# A nanobody against a bacterial UPF0033 domain

A cysteine, tucked between a histidine and a proline, marked the site we are going to look at. It sat in a loop beside a leucine-rich helical surface on our target, a bacterial UPF0033 domain-containing protein. Every structure and binding effect you will meet here was predicted by computer, and none was measured.

The target read: MADSTADTHLQTLDARGLHCPLPLLRTKLKLAGMSAGEQLEVLASDAGAWGDIPAYLALSDHALVSREETPEGDYRFVIKALCEEDPS

The starting nanobody read: QVQLQESGGGLVQPGGSLRLSCAASGRLSSYYADSWFRQAPGKEREFVATAYSDIPHVFYADSVQGRFTVSRDNAKNTVYLQMNSLKPEDTAVYYCAIFDLLEPEEEYEYWGQGTQVTVSS

Predicted complex (target, then binder):
């Protein structure tokens, strides 16, 4: 059986239209519910999110995979949940 | 219901300092942000800084980076904005706000009454 959730399935959080600090707060809540290695796409439109989300991730165990501006002028982040996953 | 009480505004000369306080009453979740905004006459409200309940990171607007410092006392539910090297361009009504997001359908936004900061010689 091919389990597509074992591959890099990308969950999406749409935070467009939300002003700072809401895009980051929503991102933190979503990541807290995710398993290590899962990826989260975050969409935002507030200019503060461009710097706010990467700054938070740098202090966290999650990794910023990519950050880009979309053709529509929004921002797109791909984040990989890390760390809390590695209990042996 | 969360209520916010701001204090510390006033008149100061350019280059001076002020410290604003925002005391919150009521219950907050484990995931909230304390933010400062300001609004100068004839302008839209603008973001100043945000601190988060669960990490030691503070995000600042470029216009205040290096001059303003946010700190939070979680035991007292109070956030502070230390404003140094004040400029006439910092003149505004400063608002504190709390954004509390417990669950997908329980998001709350609370605002203080505002406190006036005037920087002039």
């Amino acid at each position: 059986m091919a389990d597509s959730t074992a591959d890099t399935h990308l969950q999406t959080l749409d935070a467009r239209g939300l002003h700072c600090p809401l895009p980051l707060l929503r991102t933190k809540l979503k990541l807290a519910g995710m398993s290590a290695g899962e990826q989260l796409e975050v969409l935002a439109s507030d200019a503060g999110a461009w710097g706010d989300i990467p700054a938070y991730l740098a202090l966290s165990d999650h990794a910023l995979v990519s950050r880009e501006e979309t053709p529509e002028g929004d921002y797109r982040f791909v984040i990989k949940a890390l760390c809390e996953e590695d209990p042996s | 219901q969360v209520q916010l009480q701001e204090s510390g505004g006033g008149l100061v000369q350019p280059g001076g300092s002020l410290r604003l306080s925002c005391a919150a009453s009521g219950r907050l979740s484990s995931y909230y942000a304390d933010s400062w905004f300001r609004q100068a006459p004839g302008k839209e409200r603008e973001f100043v800084a945000t601190a988060y309940s669960d990490i030691p990171h503070v995000f600042y607007a470029d216009s205040v980076q290096g001059r303003f410092t946010v700190s939070r006392d979680n035991a007292k539910n109070t956030v502070y904005l230390q404003m140094n090297s004040l400029k006439p361009e910092d003149t505004a009504v400063y608002y504190c706000a709390i954004f509390d997001l417990l669950e997908p359908e329980e998001e709350y936004e609370y605002w203080g009454q505002g406190t006036q900061v005037t920087v002039s010689s």

Numbering runs sequentially along each chain, with no antibody scheme. A script chose the mutations, all of them in the binder, and each variant was compared with the best design up to that point, the parent sequence.

## The leucine patch and its CDR2 and CDR3 contacts

We began in CDR2, with Tyr52Phe and Ile55Leu. The binder's Tyr52 had lain against target Pro21, Leu24 and Leu25 and hydrogen-bonded to target Asp52, while Ile55 touched target Tyr56. Predicted binding was essentially unchanged, and the parent sequence stayed. Phe52 met Leu24, Leu25 and Lys28 on the target, and Leu55 met Lys28 and Tyr56. New packing may have offset the lost hydrogen bond.

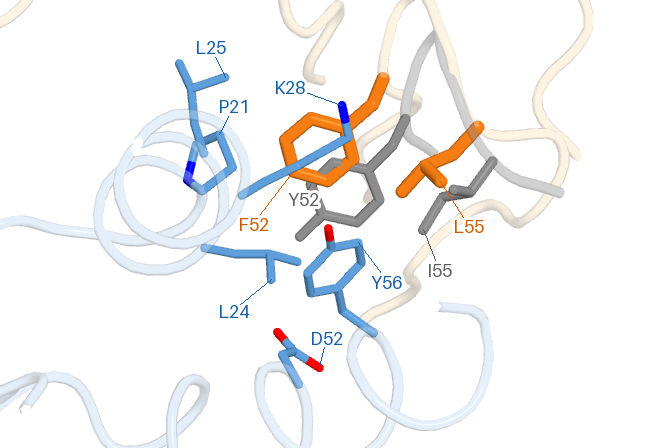
Tyr52Phe and Ile55Leu near target Leu24, Leu25, Lys28, Asp52 and Tyr56, with old side chains gray, new ones orange and target residues blue. Dashes in these pictures mark polar contacts in a single prediction; the text follows the consensus of the predictions, so the two can differ.

In CDR3, Phe99Tyr came with Leu101Gly. Phe99 had touched the target's His19, Pro21 and Leu22, and Leu101 its Leu25, Arg26 and Leu29. The pair was predicted to be harmless, though no advance, and was not kept. Tyr99 retained Pro21 and Leu22, while Gly101 only grazed Leu25. The contacts did not explain why losing a whole leucine side chain cost so little.

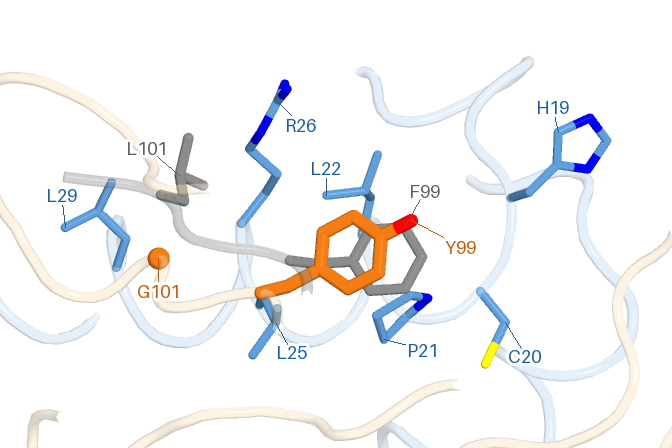
Phe99Tyr and Leu101Gly beside target Pro21, Leu22, Leu25 and Leu29.

Next came Tyr32Phe, Leu101Val and Glu107Gly. Tyr32 in CDR1 had only brushed target Leu25, Leu101 had spanned Leu25, Arg26 and Leu29, and Glu107 had formed a salt bridge with Arg26. Again, predicted binding hardly moved, and the parent stood. Phe32 remained peripheral, Val101 kept only Leu25, and Gly107 had no lasting contact. The backbone of binder Pro104 now hydrogen-bonded to Arg26, perhaps compensating for the salt bridge.

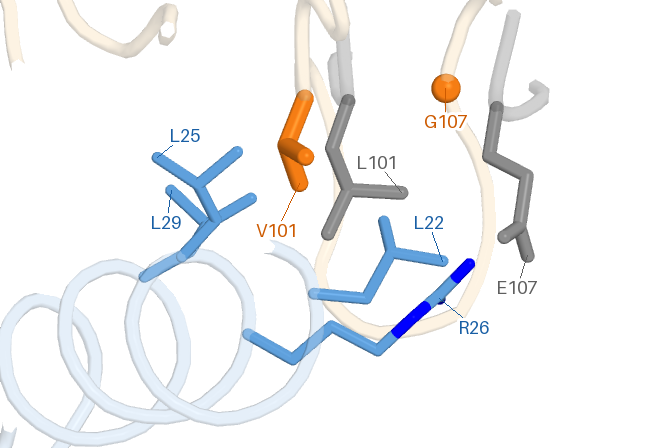
Leu101Val and Glu107Gly with target Leu25, Arg26 and Leu29.

Then Tyr52Phe was paired with Phe99Tyr, altering the ring that hydrogen-bonded to target Asp52 and the ring beside target His19, Pro21 and Leu22. Predicted binding was greatly improved, and this became the parent sequence. The nanobody shifted, placing Phe52 against the target's Leu24, Leu25 and Lys28, Tyr99 against Leu25, and framework residues Phe37 and Phe47 against Pro21. Neither mutation had brought a gain with its earlier partner, so the two may have worked together to allow a better nonpolar fit.

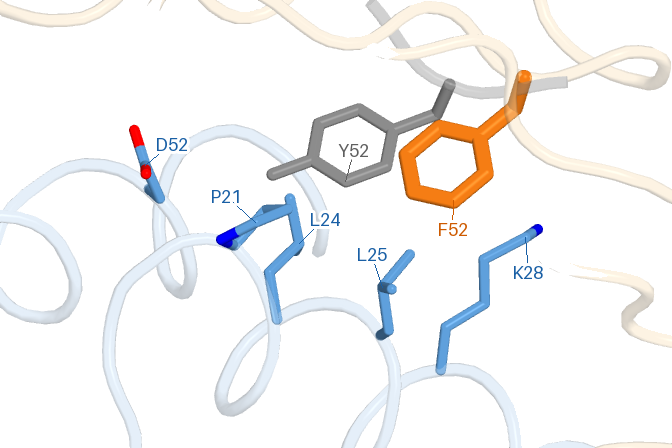
Tyr52Phe among target Pro21, Leu24, Leu25, Lys28 and Asp52.

On that parent, Tyr99His and Tyr108Lys replaced two CDR3 rings. Tyr99 had rested on target Leu25, and Tyr108 on Pro21, Leu22 and Leu25. The variant was computed to be unfavorable and was dropped. His99 still reached Leu25, but Lys108 found no stable partner. A flexible, charged side chain was probably a poor cover for that greasy surface, though the histidine may have shared the blame.

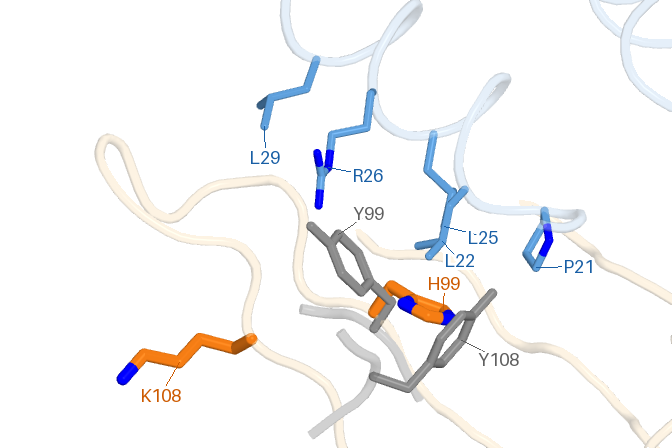
Tyr99His and Tyr108Lys facing target Pro21, Leu22 and Leu25.

Ser35Asn and Tyr99Asn followed, changing a CDR1 serine that skimmed target Pro21 and the tyrosine on target Leu25. By the model, this design was much less likely to bind, and it was set aside. The asparagines touched those same residues, but binder Tyr108 lost Pro21 and Leu25. Polar amides may have suited the patch badly and disturbed the neighboring ring.

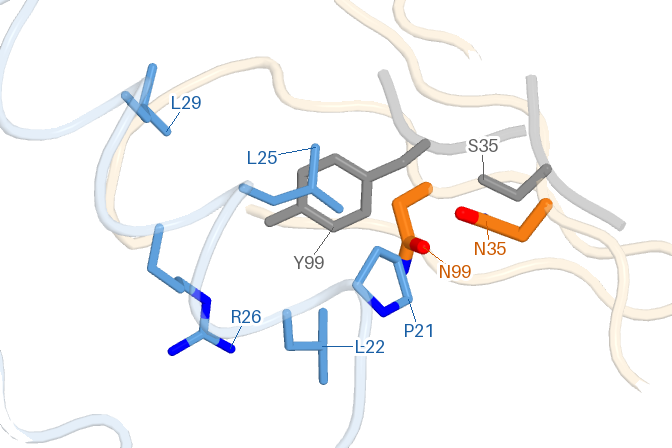
Tyr99Asn and Ser35Asn near target Pro21, Leu22 and Leu25.

## CDR1 and the surface around the target's aspartate

Tyr31Phe and Phe59Tyr removed one hydroxyl and added another. Tyr31 in CDR1 had leaned on target Lys28, and Phe59 in CDR2 on the target's Leu24, Asp52, Ala55 and Tyr56. Predicted binding was sharply reduced, so the parent remained. Phe31 scarcely reached Lys28, and Tyr59 lost Ala55. The added hydroxyl may have fitted poorly, but these small contact changes did not account for so large a drop.

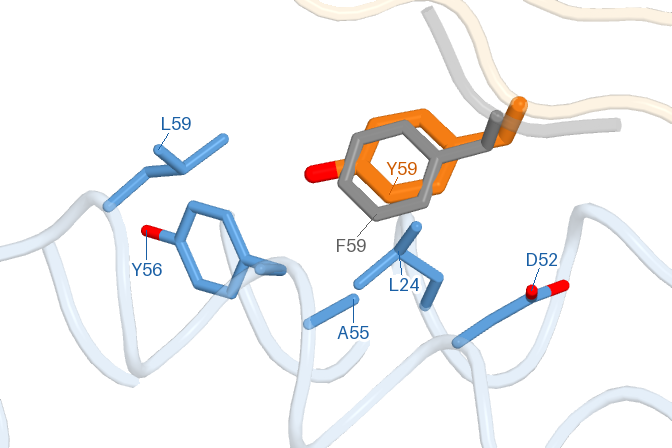
Phe59Tyr against target Leu24, Asp52, Ala55 and Tyr56.

Phe52Val and Phe59Thr shrank both CDR2 phenylalanines, the first from its place on target Leu24, Leu25 and Lys28, the second from Leu24, Asp52, Ala55 and Tyr56. This was predicted to be very harmful and was discarded. In a shifted pose, Val52 held only Leu24, while Thr59 touched target Cys20 and hydrogen-bonded to Asp52. The salt bridge from binder Asp54 to target Lys28 also vanished. One hydrogen bond apparently could not replace two broad rings.

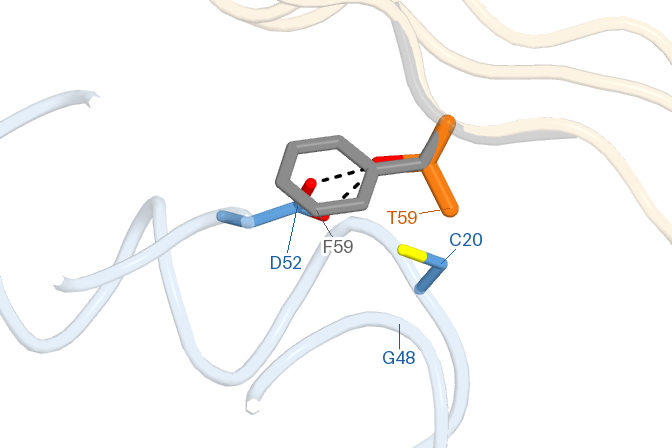
Phe59Thr with target Cys20, Gly48 and Asp52, the old binder laid onto the new pose.

Within CDR1, Tyr31Phe was combined with Ser35His, at the residues that lay on target Lys28 and just reached target Pro21. The result was computed to be strongly unfavorable and was not retained. Phe31 had no persistent contact, and His35 pressed on Pro21 while binder Tyr108 lost Pro21 and Leu25. The same loss had accompanied Asn35, suggesting that a bulkier residue here crowded the tyrosine.

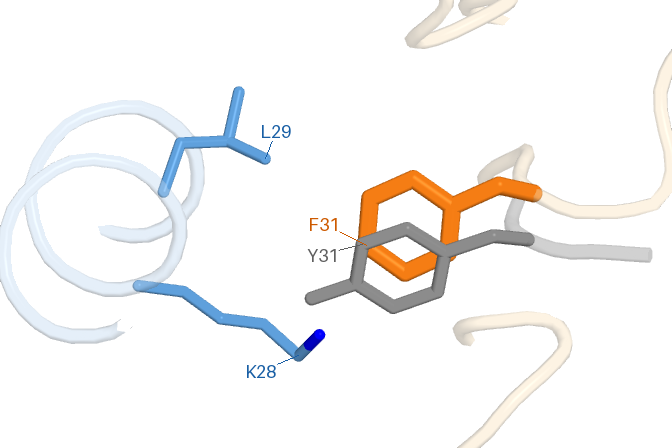
Tyr31Phe beside target Lys28 and Leu29.

## The rim at the target's lysine and arginine

Ile55Leu returned, now with Glu103Asn. Ile55 had touched target Tyr56, whereas Glu103 in CDR3 had no regular partner. The pair was predicted to be helpful and entered the parent sequence. Leu55 stayed on Tyr56, Asn103 remained free, and binder Glu107 gained contact with target Leu22 and a salt bridge to Arg26. Removing a charge from the acidic CDR3 might have let that loop settle differently, but neither mutation was tested alone.

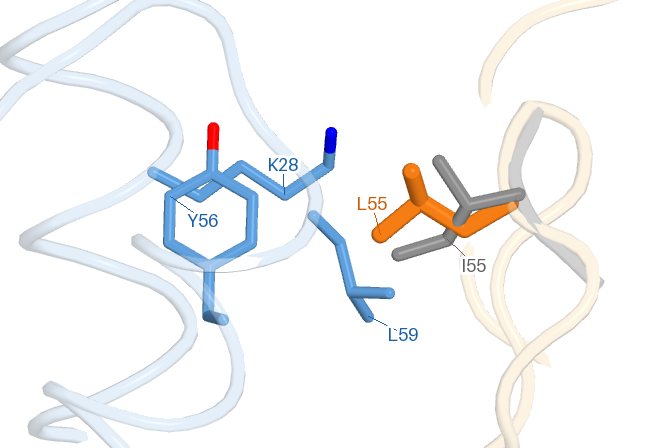
Ile55Leu near target Lys28, Tyr56 and Leu59.

Tyr31Ile, Pro56Asp and Leu101Met then changed all three CDRs. Tyr31 had contacted target Lys28, binder Pro56 nothing consistently, and Leu101 only target Leu29. By the model, the variant was more likely to bind, and all three mutations were carried forward. Ile31 and Asp56 made no lasting contacts, but Met101 stretched across the target's Leu25, Lys28 and Leu29. Target Arg26 traded its bridge with Glu107 for a hydrogen bond to the backbone of binder Glu106. Methionine's long, flexible, nonpolar side chain was a plausible contributor, and the ring at position 31 was evidently dispensable in this combination.

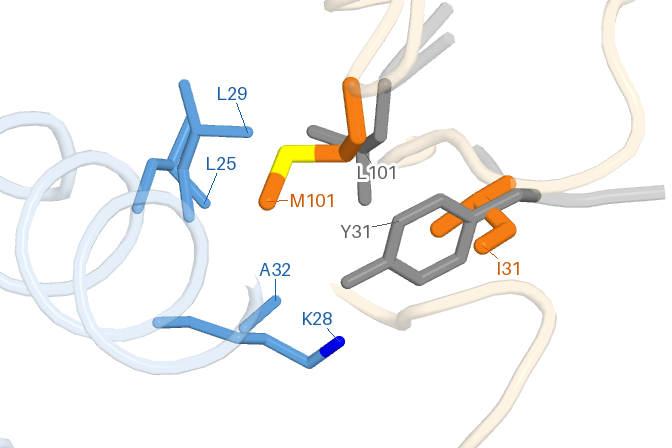
Leu101Met and Tyr31Ile with target Leu25, Lys28, Leu29 and Ala32.

## The aromatic contacts and their neighbors

Phe59Met and Tyr99Ser came next. Phe59 still covered the target's Leu24, Asp52, Ala55 and Tyr56, and Tyr99 by now lay on Leu22 and Leu25 and hydrogen-bonded to Arg26. Predicted binding fell steeply, leaving the parent in place. The pose moved, Met59 ended up at target Cys20 and Pro21, and Ser99 hardly reached Leu25. The two rings had probably helped fix the nanobody's orientation.

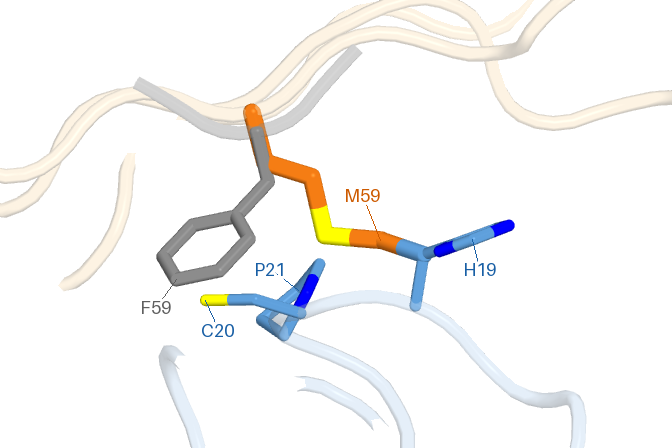
Phe59Met with target His19, Cys20 and Pro21, the old binder laid onto the new pose.

Ser35Thr and Phe59Tyr each added a single small group, one next to target Pro21 and one on the ring covering Leu24, Asp52, Ala55 and Tyr56. The combination was computed to be unfavorable and was not adopted. Thr35 packed against Pro21, binder Tyr108 lost target Leu22, and Tyr59 again lost Ala55. Both positions seemed to have little room to spare.

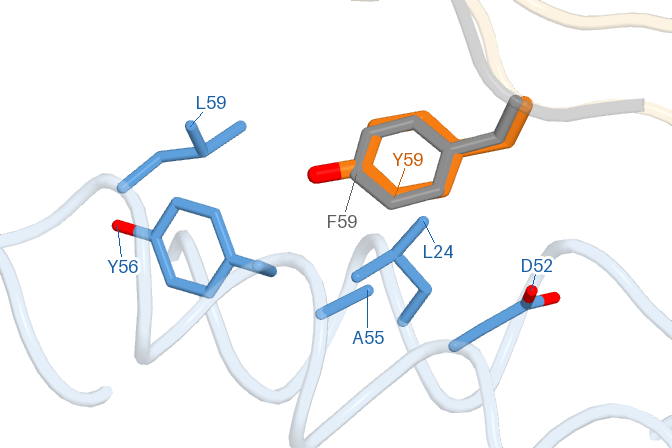
Phe59Tyr alongside target Leu24, Asp52, Ala55 and Tyr56.

Tyr99Asp and Glu105Gln moved a negative charge within CDR3. Tyr99 had engaged target Leu22, Leu25 and Arg26, while Glu105 only brushed Arg26. This variant was far less likely to bind, by the model, and was rejected. No reliable pose emerged, so there were no new contacts to read. A carboxylate against two leucines would be expected to be costly, even with an arginine nearby.

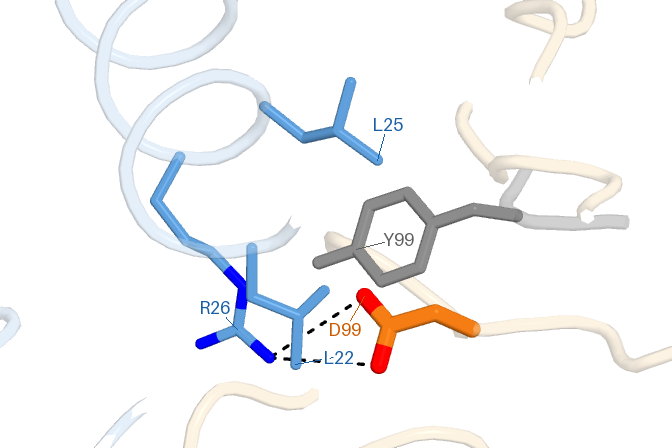
Tyr99Asp with target Leu22, Leu25 and Arg26.

In CDR2, Asp54Asn and Phe59Glu changed the salt-bridge partner of target Lys28 and the ring over target Leu24, Asp52, Ala55 and Tyr56. They were predicted to be severely harmful, and the parent was kept. Asn54 lost hold of the target, and Glu59 sat close to the like charge of Asp52. An attraction had gone and a repulsion had appeared, and both probably mattered.

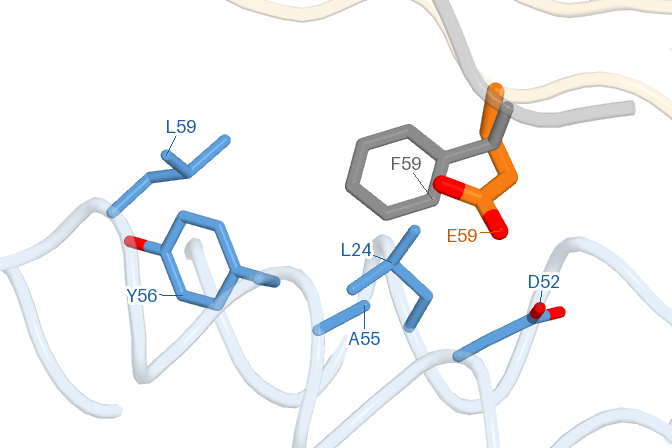
Phe59Glu near target Leu24, Asp52, Ala55 and Tyr56.

Leu55Glu and Pro104Phe replaced the binder's contacts with target Tyr56 and Leu29, respectively. Predicted binding was greatly reduced, and neither was kept. Glu55 left Tyr56 for a salt bridge with target Lys28, Phe104 stayed on Leu29, and binder Phe52 lost target Leu24. An exposed ion pair may have been poor payment for nonpolar packing, and removing the proline may have loosened CDR3.

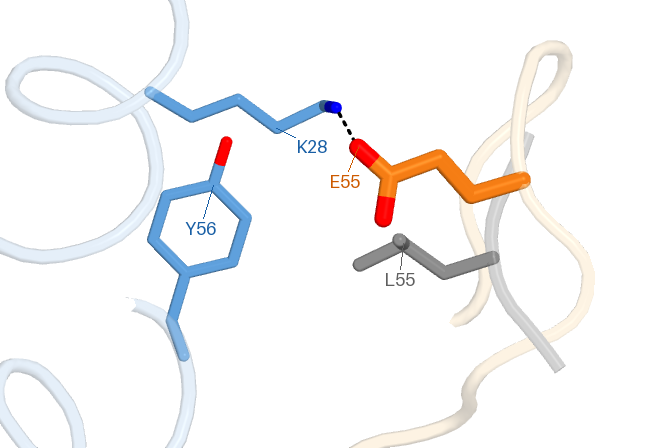
Leu55Glu with target Lys28 and Tyr56.

Another variant joined Asp54Gly, Phe59Ser and Tyr108Phe. Asp54 had paired with target Lys28, Phe59 had covered the patch from Leu24 to Tyr56, and Tyr108 had lain on Pro21, Leu22 and Leu25. The set was computed to be highly unfavorable and was dropped. The binder shifted, with Gly54 out of contact, Phe108 on Leu25 alone, and Ser59 touching target Cys20. Ser59 and binder His57 both hydrogen-bonded to target Asp52, but those bonds apparently could not repay the lost packing and salt bridge.

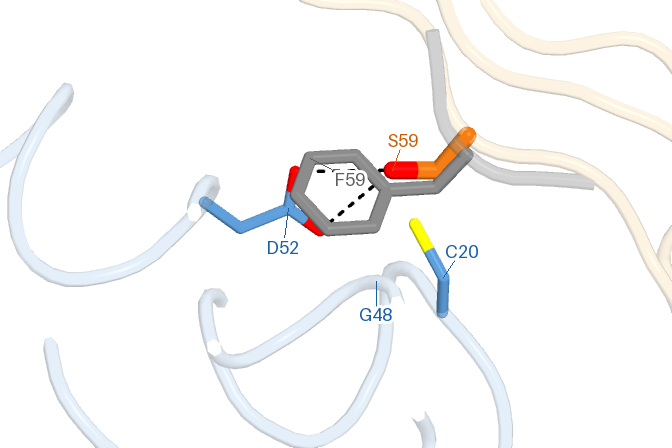
Phe59Ser with target Cys20, Gly48 and Asp52, the old binder laid onto the new pose.

Ala33Leu and Phe59Ile enlarged a CDR1 residue sitting on target Leu25 and removed the ring from target Leu24, Asp52, Ala55 and Tyr56. Predicted binding was much reduced, and the parent stood. The model offered no trustworthy pose. Leucine may have been too large for the alanine's space, and branched isoleucine may have been a poor substitute for a flat ring.

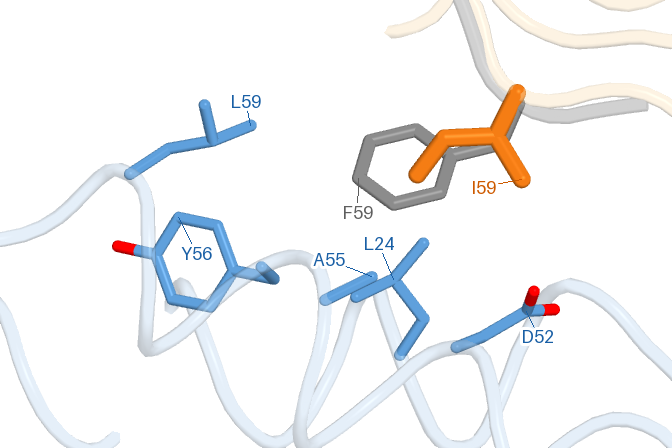
Phe59Ile with target Leu24, Asp52, Ala55 and Tyr56, the variant laid onto the earlier design's pose.

## What this target asked of a binder

The best design carried Tyr31Ile, Tyr52Phe, Ile55Leu, Pro56Asp, Phe99Tyr, Leu101Met and Glu103Asn. Its interface was modelled with confidence, and its predicted binding was greatly improved over the start.

Its sequence read: QVQLQESGGGLVQPGGSLRLSCAASGRLSSIYADSWFRQAPGKEREFVATAFSDLDHVFYADSVQGRFTVSRDNAKNTVYLQMNSLKPEDTAVYYCAIYDMLNPEEEYEYWGQGTQVTVSS

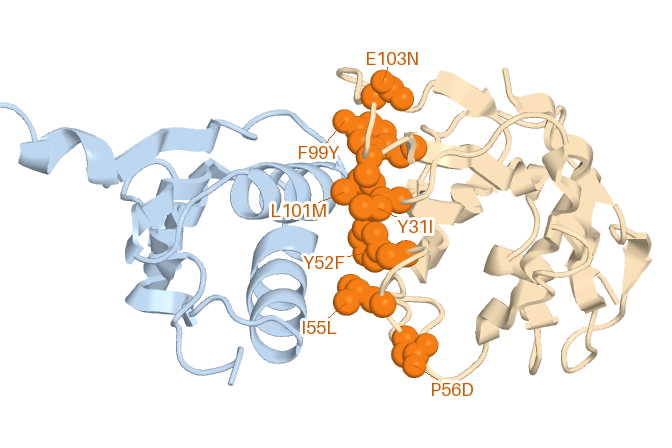
The whole final complex, with the target pale blue, the binder pale orange and side chains that differ from the start as orange spheres.

Mutations always came in groups, so the lessons for single positions are inferences. Above all, the predictions favored aromatic cover for the target's Pro21, Leu22, Leu24 and Leu25, supplied by binder Phe52, Phe59, Tyr99 and Tyr108, with framework Phe37 and Phe47 at the proline. Every variant that replaced Phe59 was predicted to bind less well, even with tyrosine, as was every one that swapped Tyr99 for a smaller polar residue.

Around that core, the predictions favored nonpolar side chains, with binder Leu55 on target Tyr56 and Met101 along target Leu25 to Leu29. They also favored keeping Asp54 opposite target Lys28, while target Arg26 accepted several different partners. What they advised against was added bulk at binder positions 33 and 35, a negative charge facing target Asp52, and giving up broad nonpolar contact for an isolated hydrogen bond or salt bridge.